Biochemist: The target is a YcgL domain-containing protein from Gammaproteobacteria.

Target sequence: MYIFSVTAKTRHDIEGFSKGQEVPFIVYINFKDLYGAEKLCQIFVIKEGFYDVVIEKRKLITEKSLQDQSLVEKDKALQEALKTGYTIQLFSRH

Starting antibody Fv, numbered sequentially along its heavy (H:) and light (L:) chains: VH: EVTLKESGPALVKPTQTLTLTCTFSGFRLRIPFLGVGWIRQPPGKALEWLANIEYDDEKYYNPSLKNRLTISKDTSKNQVVLTMTNMDPVDTATYYCARARSTRYDVWGQGTMVTVSS VL: DIQMTQSPSSLSASVGDRVTITCLASEDVDNRLAWYQQKPGKAPKLLIYAARRLESGVPSRFSGSGSGTDYTLTISSLQPEDFATYYCQQAGGTSWTFGGGTKVEIK

Every structure and effect discussed here rests on computational prediction rather than measurement.

Is the H:F33G/L:R53F mutant predicted to bind more strongly than the starting design?

Structural biologist: No, far more weakly. H:Phe33 normally lies against target residues 3–5 and 57–59, while L:Arg53 forms salt bridges with target Glu22 and Asp52. The mutant cannot be placed reliably, so its contacts are unknown, but glycine has no side chain to fill the ring's space.

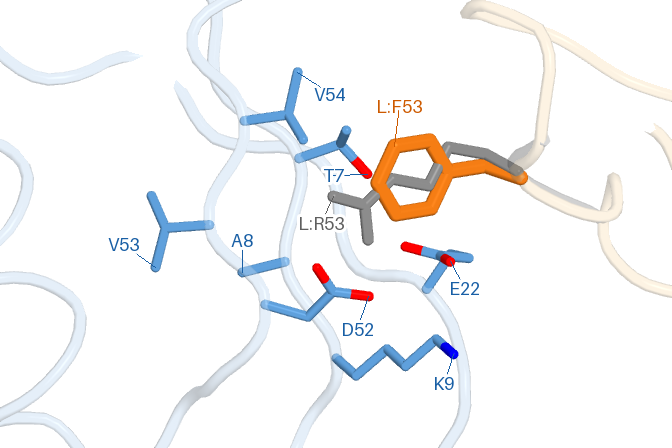
L:R53F overlaid on the earlier pose near target Thr7, Glu22 and Asp52, with the old side chain gray, the new one orange and target residues blue. Only one of the repeated predictions is pictured each time, with dashes for its possible hydrogen bonds; some don't hold up in repeat predictions, and the text doesn't count them.

Biochemist: True or false: H:R101K/H:S102G and the starting design are predicted to bind about equally.

Structural biologist: False; the mutant binds worse in the model. In CDR-H3, H:Lys101 keeps arginine's contact with target Phe91 and adds Pro24. H:Gly102 retains the backbone hydrogen bond to target Lys57 but loses serine's bond to Ser5. The missing hydroxyl is a plausible cause, though the substitutions come together.

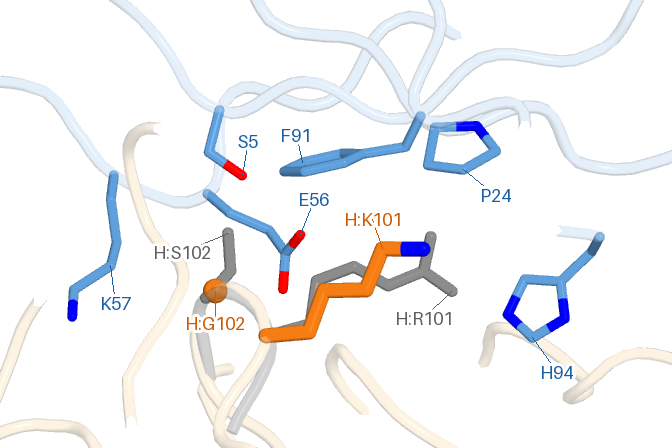
H:R101K/H:S102G with target Ser5, Pro24, Lys57 and Phe91.

Biochemist: Is predicted binding lower or higher after L:R53F/L:L54F?

Structural biologist: Higher, making this the best design so far. In CDR-L2, L:Phe53 gives up arginine's salt bridges but still covers target Thr7, Glu22, Asp52 and Val54, and adds Lys9. Where leucine only grazes target Glu22, L:Phe54 rests against it and makes a backbone hydrogen bond. Packing over these strands may outweigh the lost charge pairs. Both substitutions carry forward.

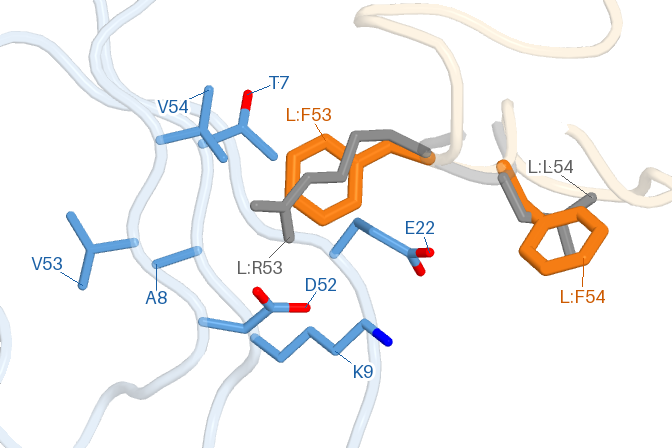
L:R53F/L:L54F with target Thr7, Lys9, Glu22, Asp52 and Val54.

Biochemist: Does adding H:Y60N/L:A50Y give a stronger predicted binder?

Structural biologist: Yes, stronger, and both are kept. L:Ala50 hardly reaches target Glu56, whereas the larger tyrosine meets the hydrophobic Val54. Position H:60 in CDR-H2 has no stable target contact either way, though nearby H:Glu58 gains a salt bridge to target Lys59. L:Phe53 loses its contact with target Asp52. The new packing, the new bridge or both could explain the gain.

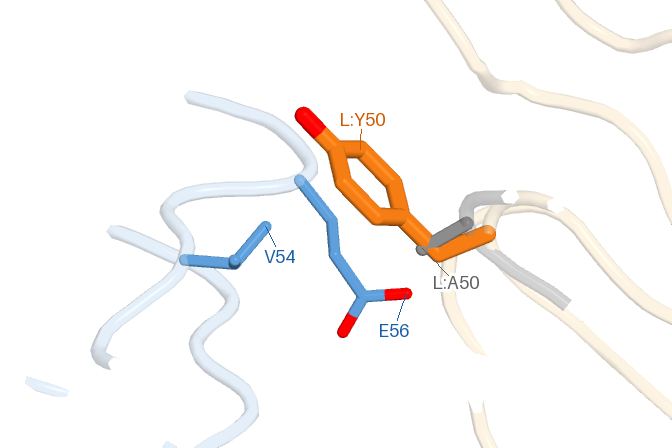
L:A50Y with target Val54 and Glu56.

Biochemist: Suppose I claim H:I31M/H:F33I should bind about as well as the best design so far.

Structural biologist: False; it is predicted to bind far worse. Beforehand, these CDR-H1 residues hold separate patches, H:Ile31 on target Phe91 and H:Phe33 across the strands carrying Ser5 and Lys57. Afterwards, no dependable complex emerges. Isoleucine is hydrophobic, but its branched shape may be a poor replacement for a flat ring.

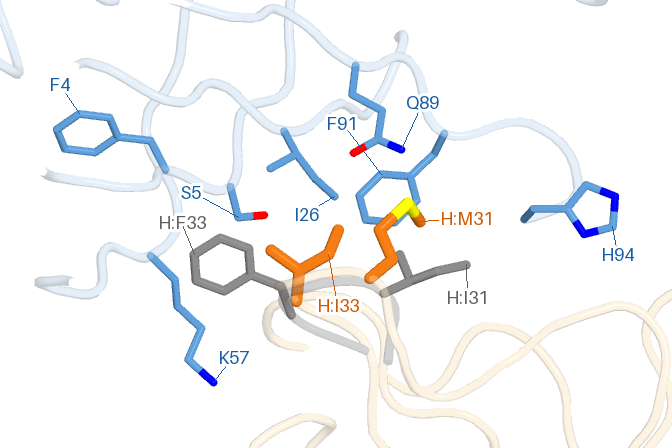
H:I31M/H:F33I overlaid on the earlier pose, with target Ser5, Ile26, Lys57 and Phe91.

Biochemist: Does modelled binding fall or rise with H:I31Q/H:F33T?

Structural biologist: It falls sharply, again without a trustworthy structure. Two hydrophobic side chains become polar, and threonine is probably too short to span the strands that phenylalanine covers.

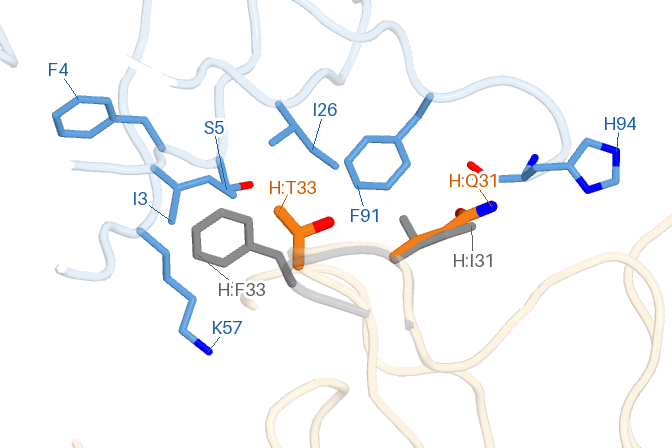
H:I31Q/H:F33T overlaid on the earlier pose, with target Ile3, Phe4, Lys57 and Phe91.

Biochemist: Is L:R32Y/L:Y50A expected to bind more strongly than the best design so far?

Structural biologist: No, much more weakly. L:Arg32 in CDR-L1 hydrogen-bonds to the backbone of target Ile55 and Glu56; tyrosine still touches Glu56 but bonds only to Ile55. Returning L:50 to alanine removes the packing against target Val54. H:Ser102 gains contact with target Glu56, which apparently cannot offset a looser hold on that strand.

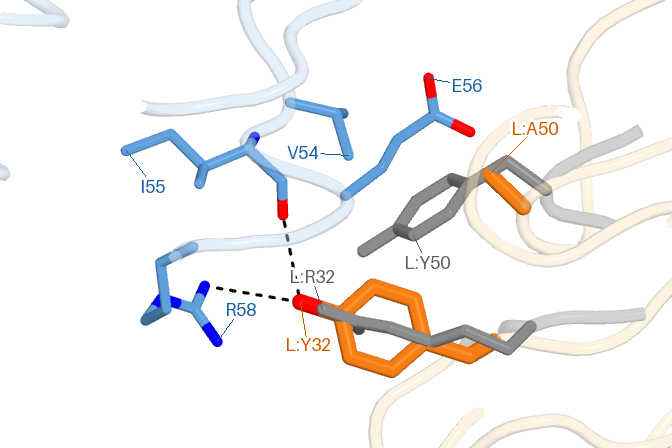
L:R32Y/L:Y50A with target Val54, Ile55, Glu56 and Arg58.

Biochemist: True or false: H:I31L/H:F33L leaves predicted binding about the same.

Structural biologist: False; it is far worse. H:Leu31 loses isoleucine's contact with target Phe91. H:Leu33 reaches much of the ring's patch, though not target Arg58. Farther away, the salt bridge from L:Arg52 to target Asp52 and the hydrogen bond from L:Phe54 to target Glu22 disappear, while contacts form with target Lys74 and Glu56. Even conservative substitutions here seem to shift the wider interface.

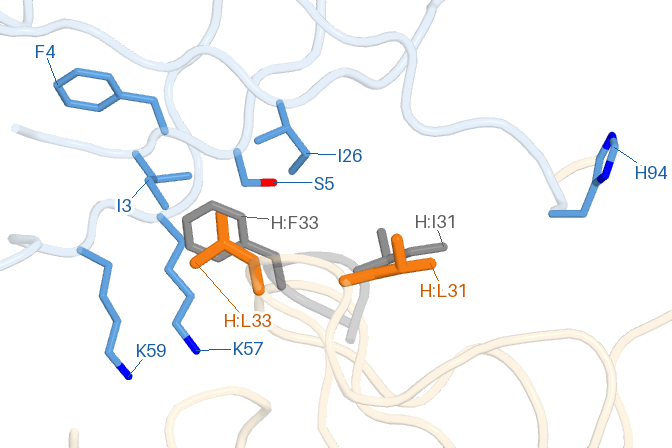
H:I31L/H:F33L with target Ile3, Phe4, Ser5, Lys57 and Lys59.

Biochemist: Is computed binding lower or higher after L:R32H/L:Y50H?

Structural biologist: Lower. L:His50 keeps a ring against target Val54, but L:His32 only brushes Glu56, perhaps lacking the reach for arginine's backbone hydrogen bonds. H:Glu54 and H:Glu58 also lose their salt bridges to target Lys59.

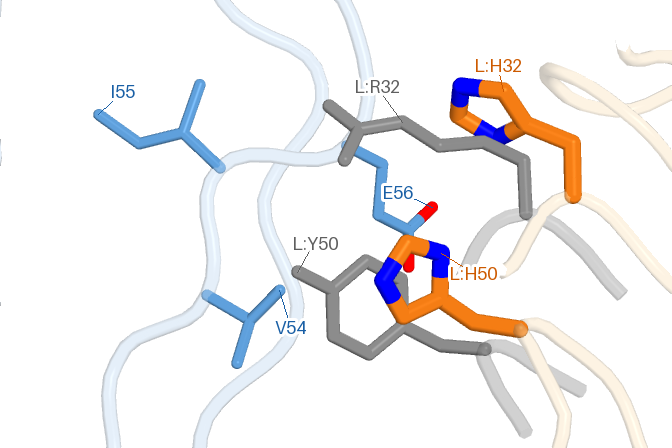
L:R32H/L:Y50H with target Val54, Ile55 and Glu56.

Biochemist: Is H:P32F/L:R52L a stronger predicted binder than the best design so far?

Structural biologist: No, far weaker. H:Pro32 fits against target Ile3 and Ile26, and L:Arg52 pairs with target Asp52 despite the nearby positive Lys9. Phenylalanine could crowd the first site or reshape CDR-H1, and leucine cannot form a salt bridge. The mutant's position is too uncertain to check either explanation.

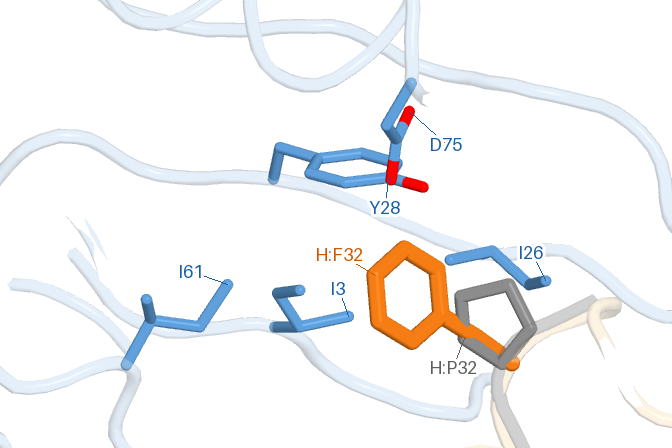
H:P32F with target Ile3, Ile26 and Tyr28.

Biochemist: H:F33G/L:F54L should roughly match the best design so far: true or false?

Structural biologist: False; predicted binding is far worse, with no reliable arrangement of the complex. Glycine removes the ring between target residues 3–5 and 57–59, and leucine replaces the ring against target Glu22. Both mutants containing H:F33G fare very poorly, which points toward that substitution without isolating it.

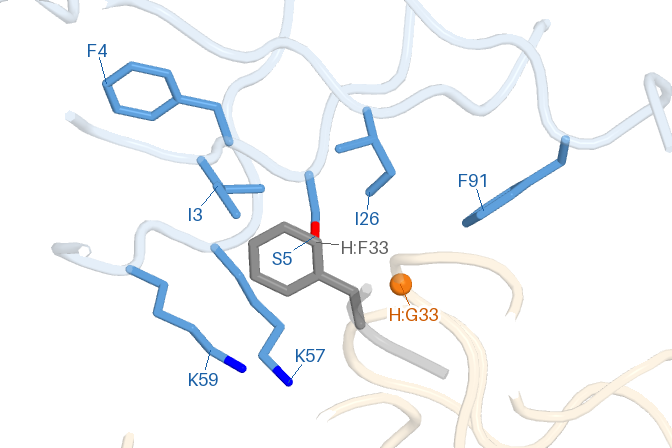
H:F33G with target Ile3, Phe4, Ser5, Lys57 and Lys59.

Biochemist: Does H:G26Y/L:R32D lower or raise predicted binding?

Structural biologist: It lowers it. H:Gly26 skims target Arg93, and tyrosine finds no lasting contact. L:Asp32 loses arginine's hold on target Ile55 and Glu56. A short carboxylate cannot donate hydrogen bonds to their backbone and may be repelled by Glu56. Added packing by H:Ser102 and L:Phe53 does not appear to compensate.

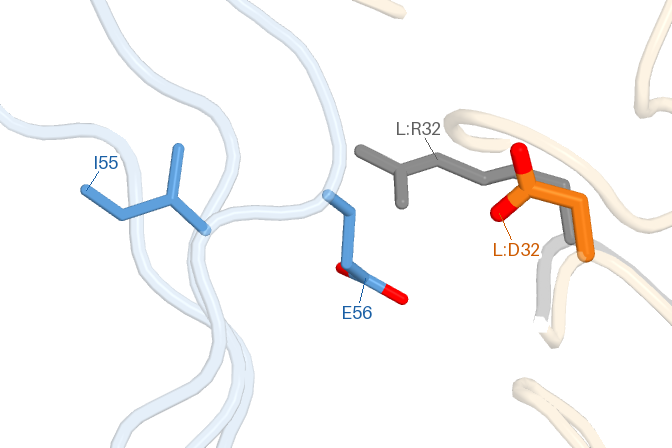
L:R32D with target Ile55 and Glu56.

Biochemist: Is H:R101F/L:N31G predicted to bind more strongly than the best design so far?

Structural biologist: Yes, and both substitutions carry forward. H:Arg101 touches target Phe91, while phenylalanine reaches Ile26 as well, suiting that hydrophobic patch. Neither residue at L:31 contacts the target steadily, but glycine might let CDR-L1 adjust. Elsewhere, L:Tyr49 gains a hydrogen bond to target Thr7, L:Tyr50 meets target Glu56, and L:Glu55 pairs with target Arg93, while L:Arg32 releases target Ile55. The credit belongs to the pair.

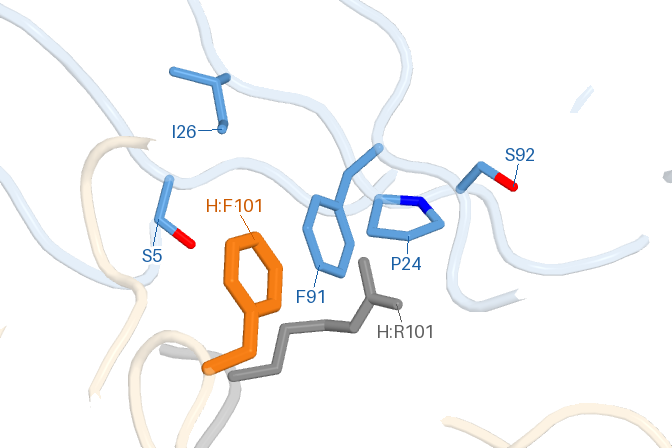
H:R101F with target Pro24, Ile26 and Phe91.

Biochemist: True or false: H:F101L/L:R32K and that design are expected to bind about equally.

Structural biologist: True, about equally, so the best design so far stays. H:Leu101 keeps target Phe91 but loses Ile26, and L:Lys32 drops the hydrogen bond to the backbone of target Glu56. Salt bridges from H:Glu54 to target Lys59 and L:Glu55 to target Arg93 also go. New hydrogen bonds from H:Gly26 and H:Arg99 to target Ser92 may compensate, though the contacts do not fully explain the tie.

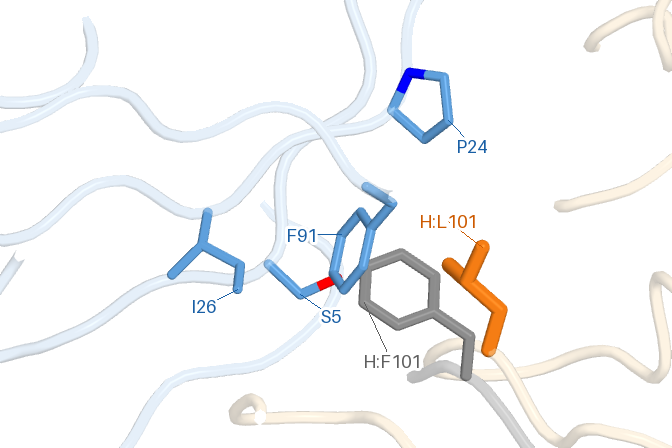
H:F101L with target Ile26 and Phe91.

Biochemist: Is modelled binding lower or higher after H:F101A/H:S102D?

Structural biologist: Much lower, and the mutant has no well-defined placement. Alanine is probably too small to cover target Ile26 and Phe91. Aspartate brings a charge where serine hydrogen-bonds to target Ser5, and burying it could be costly.

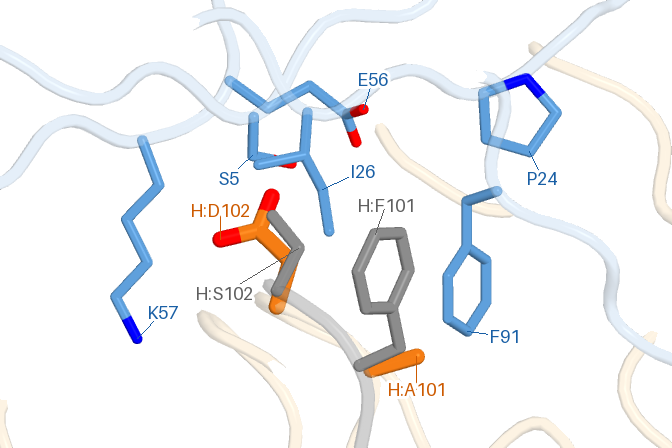
H:F101A/H:S102D overlaid on the earlier pose, with target Ser5, Ile26, Lys57 and Phe91.

Biochemist: Is H:F33K/H:Y55Q a stronger predicted binder than the best design so far?

Structural biologist: No, far weaker, with no credible structure to inspect. Lysine replaces the ring with a positive charge beside target Lys57, Arg58 and Lys59, which may add repulsion to lost packing. H:Tyr55 in CDR-H2 only grazes target Lys59, so its replacement seems the less likely cause.

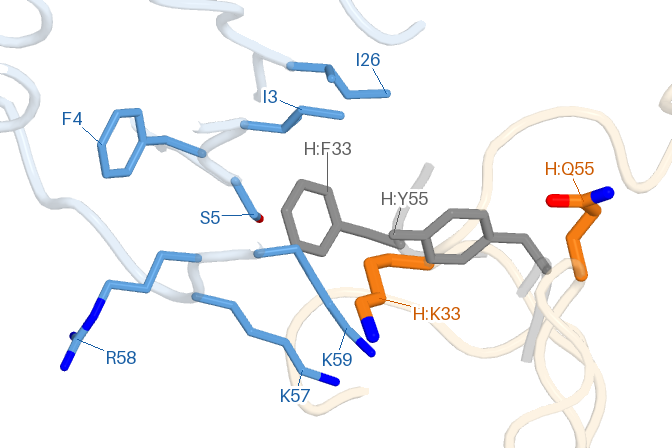
H:F33K/H:Y55Q overlaid on the earlier pose, with target Ile3, Lys57, Arg58 and Lys59.

Biochemist: Which design ranks best overall?

Structural biologist: The one carrying H:Y60N/H:R101F/L:N31G/L:A50Y/L:R53F/L:L54F. Its interface is modelled confidently, and it is predicted to bind far better than the start.

Its sequence is: VH: EVTLKESGPALVKPTQTLTLTCTFSGFRLRIPFLGVGWIRQPPGKALEWLANIEYDDEKNYNPSLKNRLTISKDTSKNQVVLTMTNMDPVDTATYYCARAFSTRYDVWGQGTMVTVSS VL: DIQMTQSPSSLSASVGDRVTITCLASEDVDGRLAWYQQKPGKAPKLLIYYARFFESGVPSRFSGSGSGTDYTLTISSLQPEDFATYYCQQAGGTSWTFGGGTKVEIK

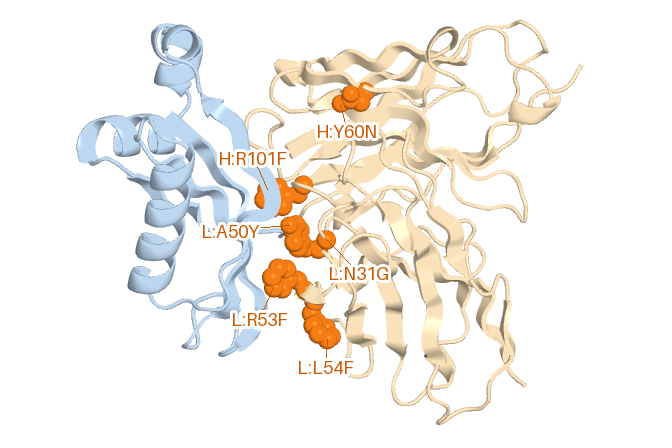
The whole final complex, with the target pale blue, the binder pale orange and side chains that differ from the start as orange spheres.

Biochemist: What does this target want from a binder?

Structural biologist: The predictions favor aromatic rings laid across its strands, although paired substitutions leave individual contributions uncertain. H:Phe33 spans target residues 3–5 and 57–59, with compact H:Pro32 beside it. H:Phe101 covers target Ile26 and Phe91, and leucine there performs comparably when paired with L:Lys32. L:Tyr50, L:Phe53 and L:Phe54 cover the surface around target Val54, Thr7 and Glu22.

Around these rings, the favored design has a small hydroxyl at H:102 for target Ser5, acidic residues at H:54, H:56 and H:58 for target Lys57 and Lys59, and arginines at H:104 and L:52 for target Glu56 and Asp52, respectively. A long, positive side chain appears to suit L:32.

The predictions argue against tyrosine, histidine or aspartate at L:32, bulk at H:32, alanine at H:101, and glycine or aspartate at H:102. Above all, they favor keeping H:Phe33, since every mutant that replaces it ranks far worse.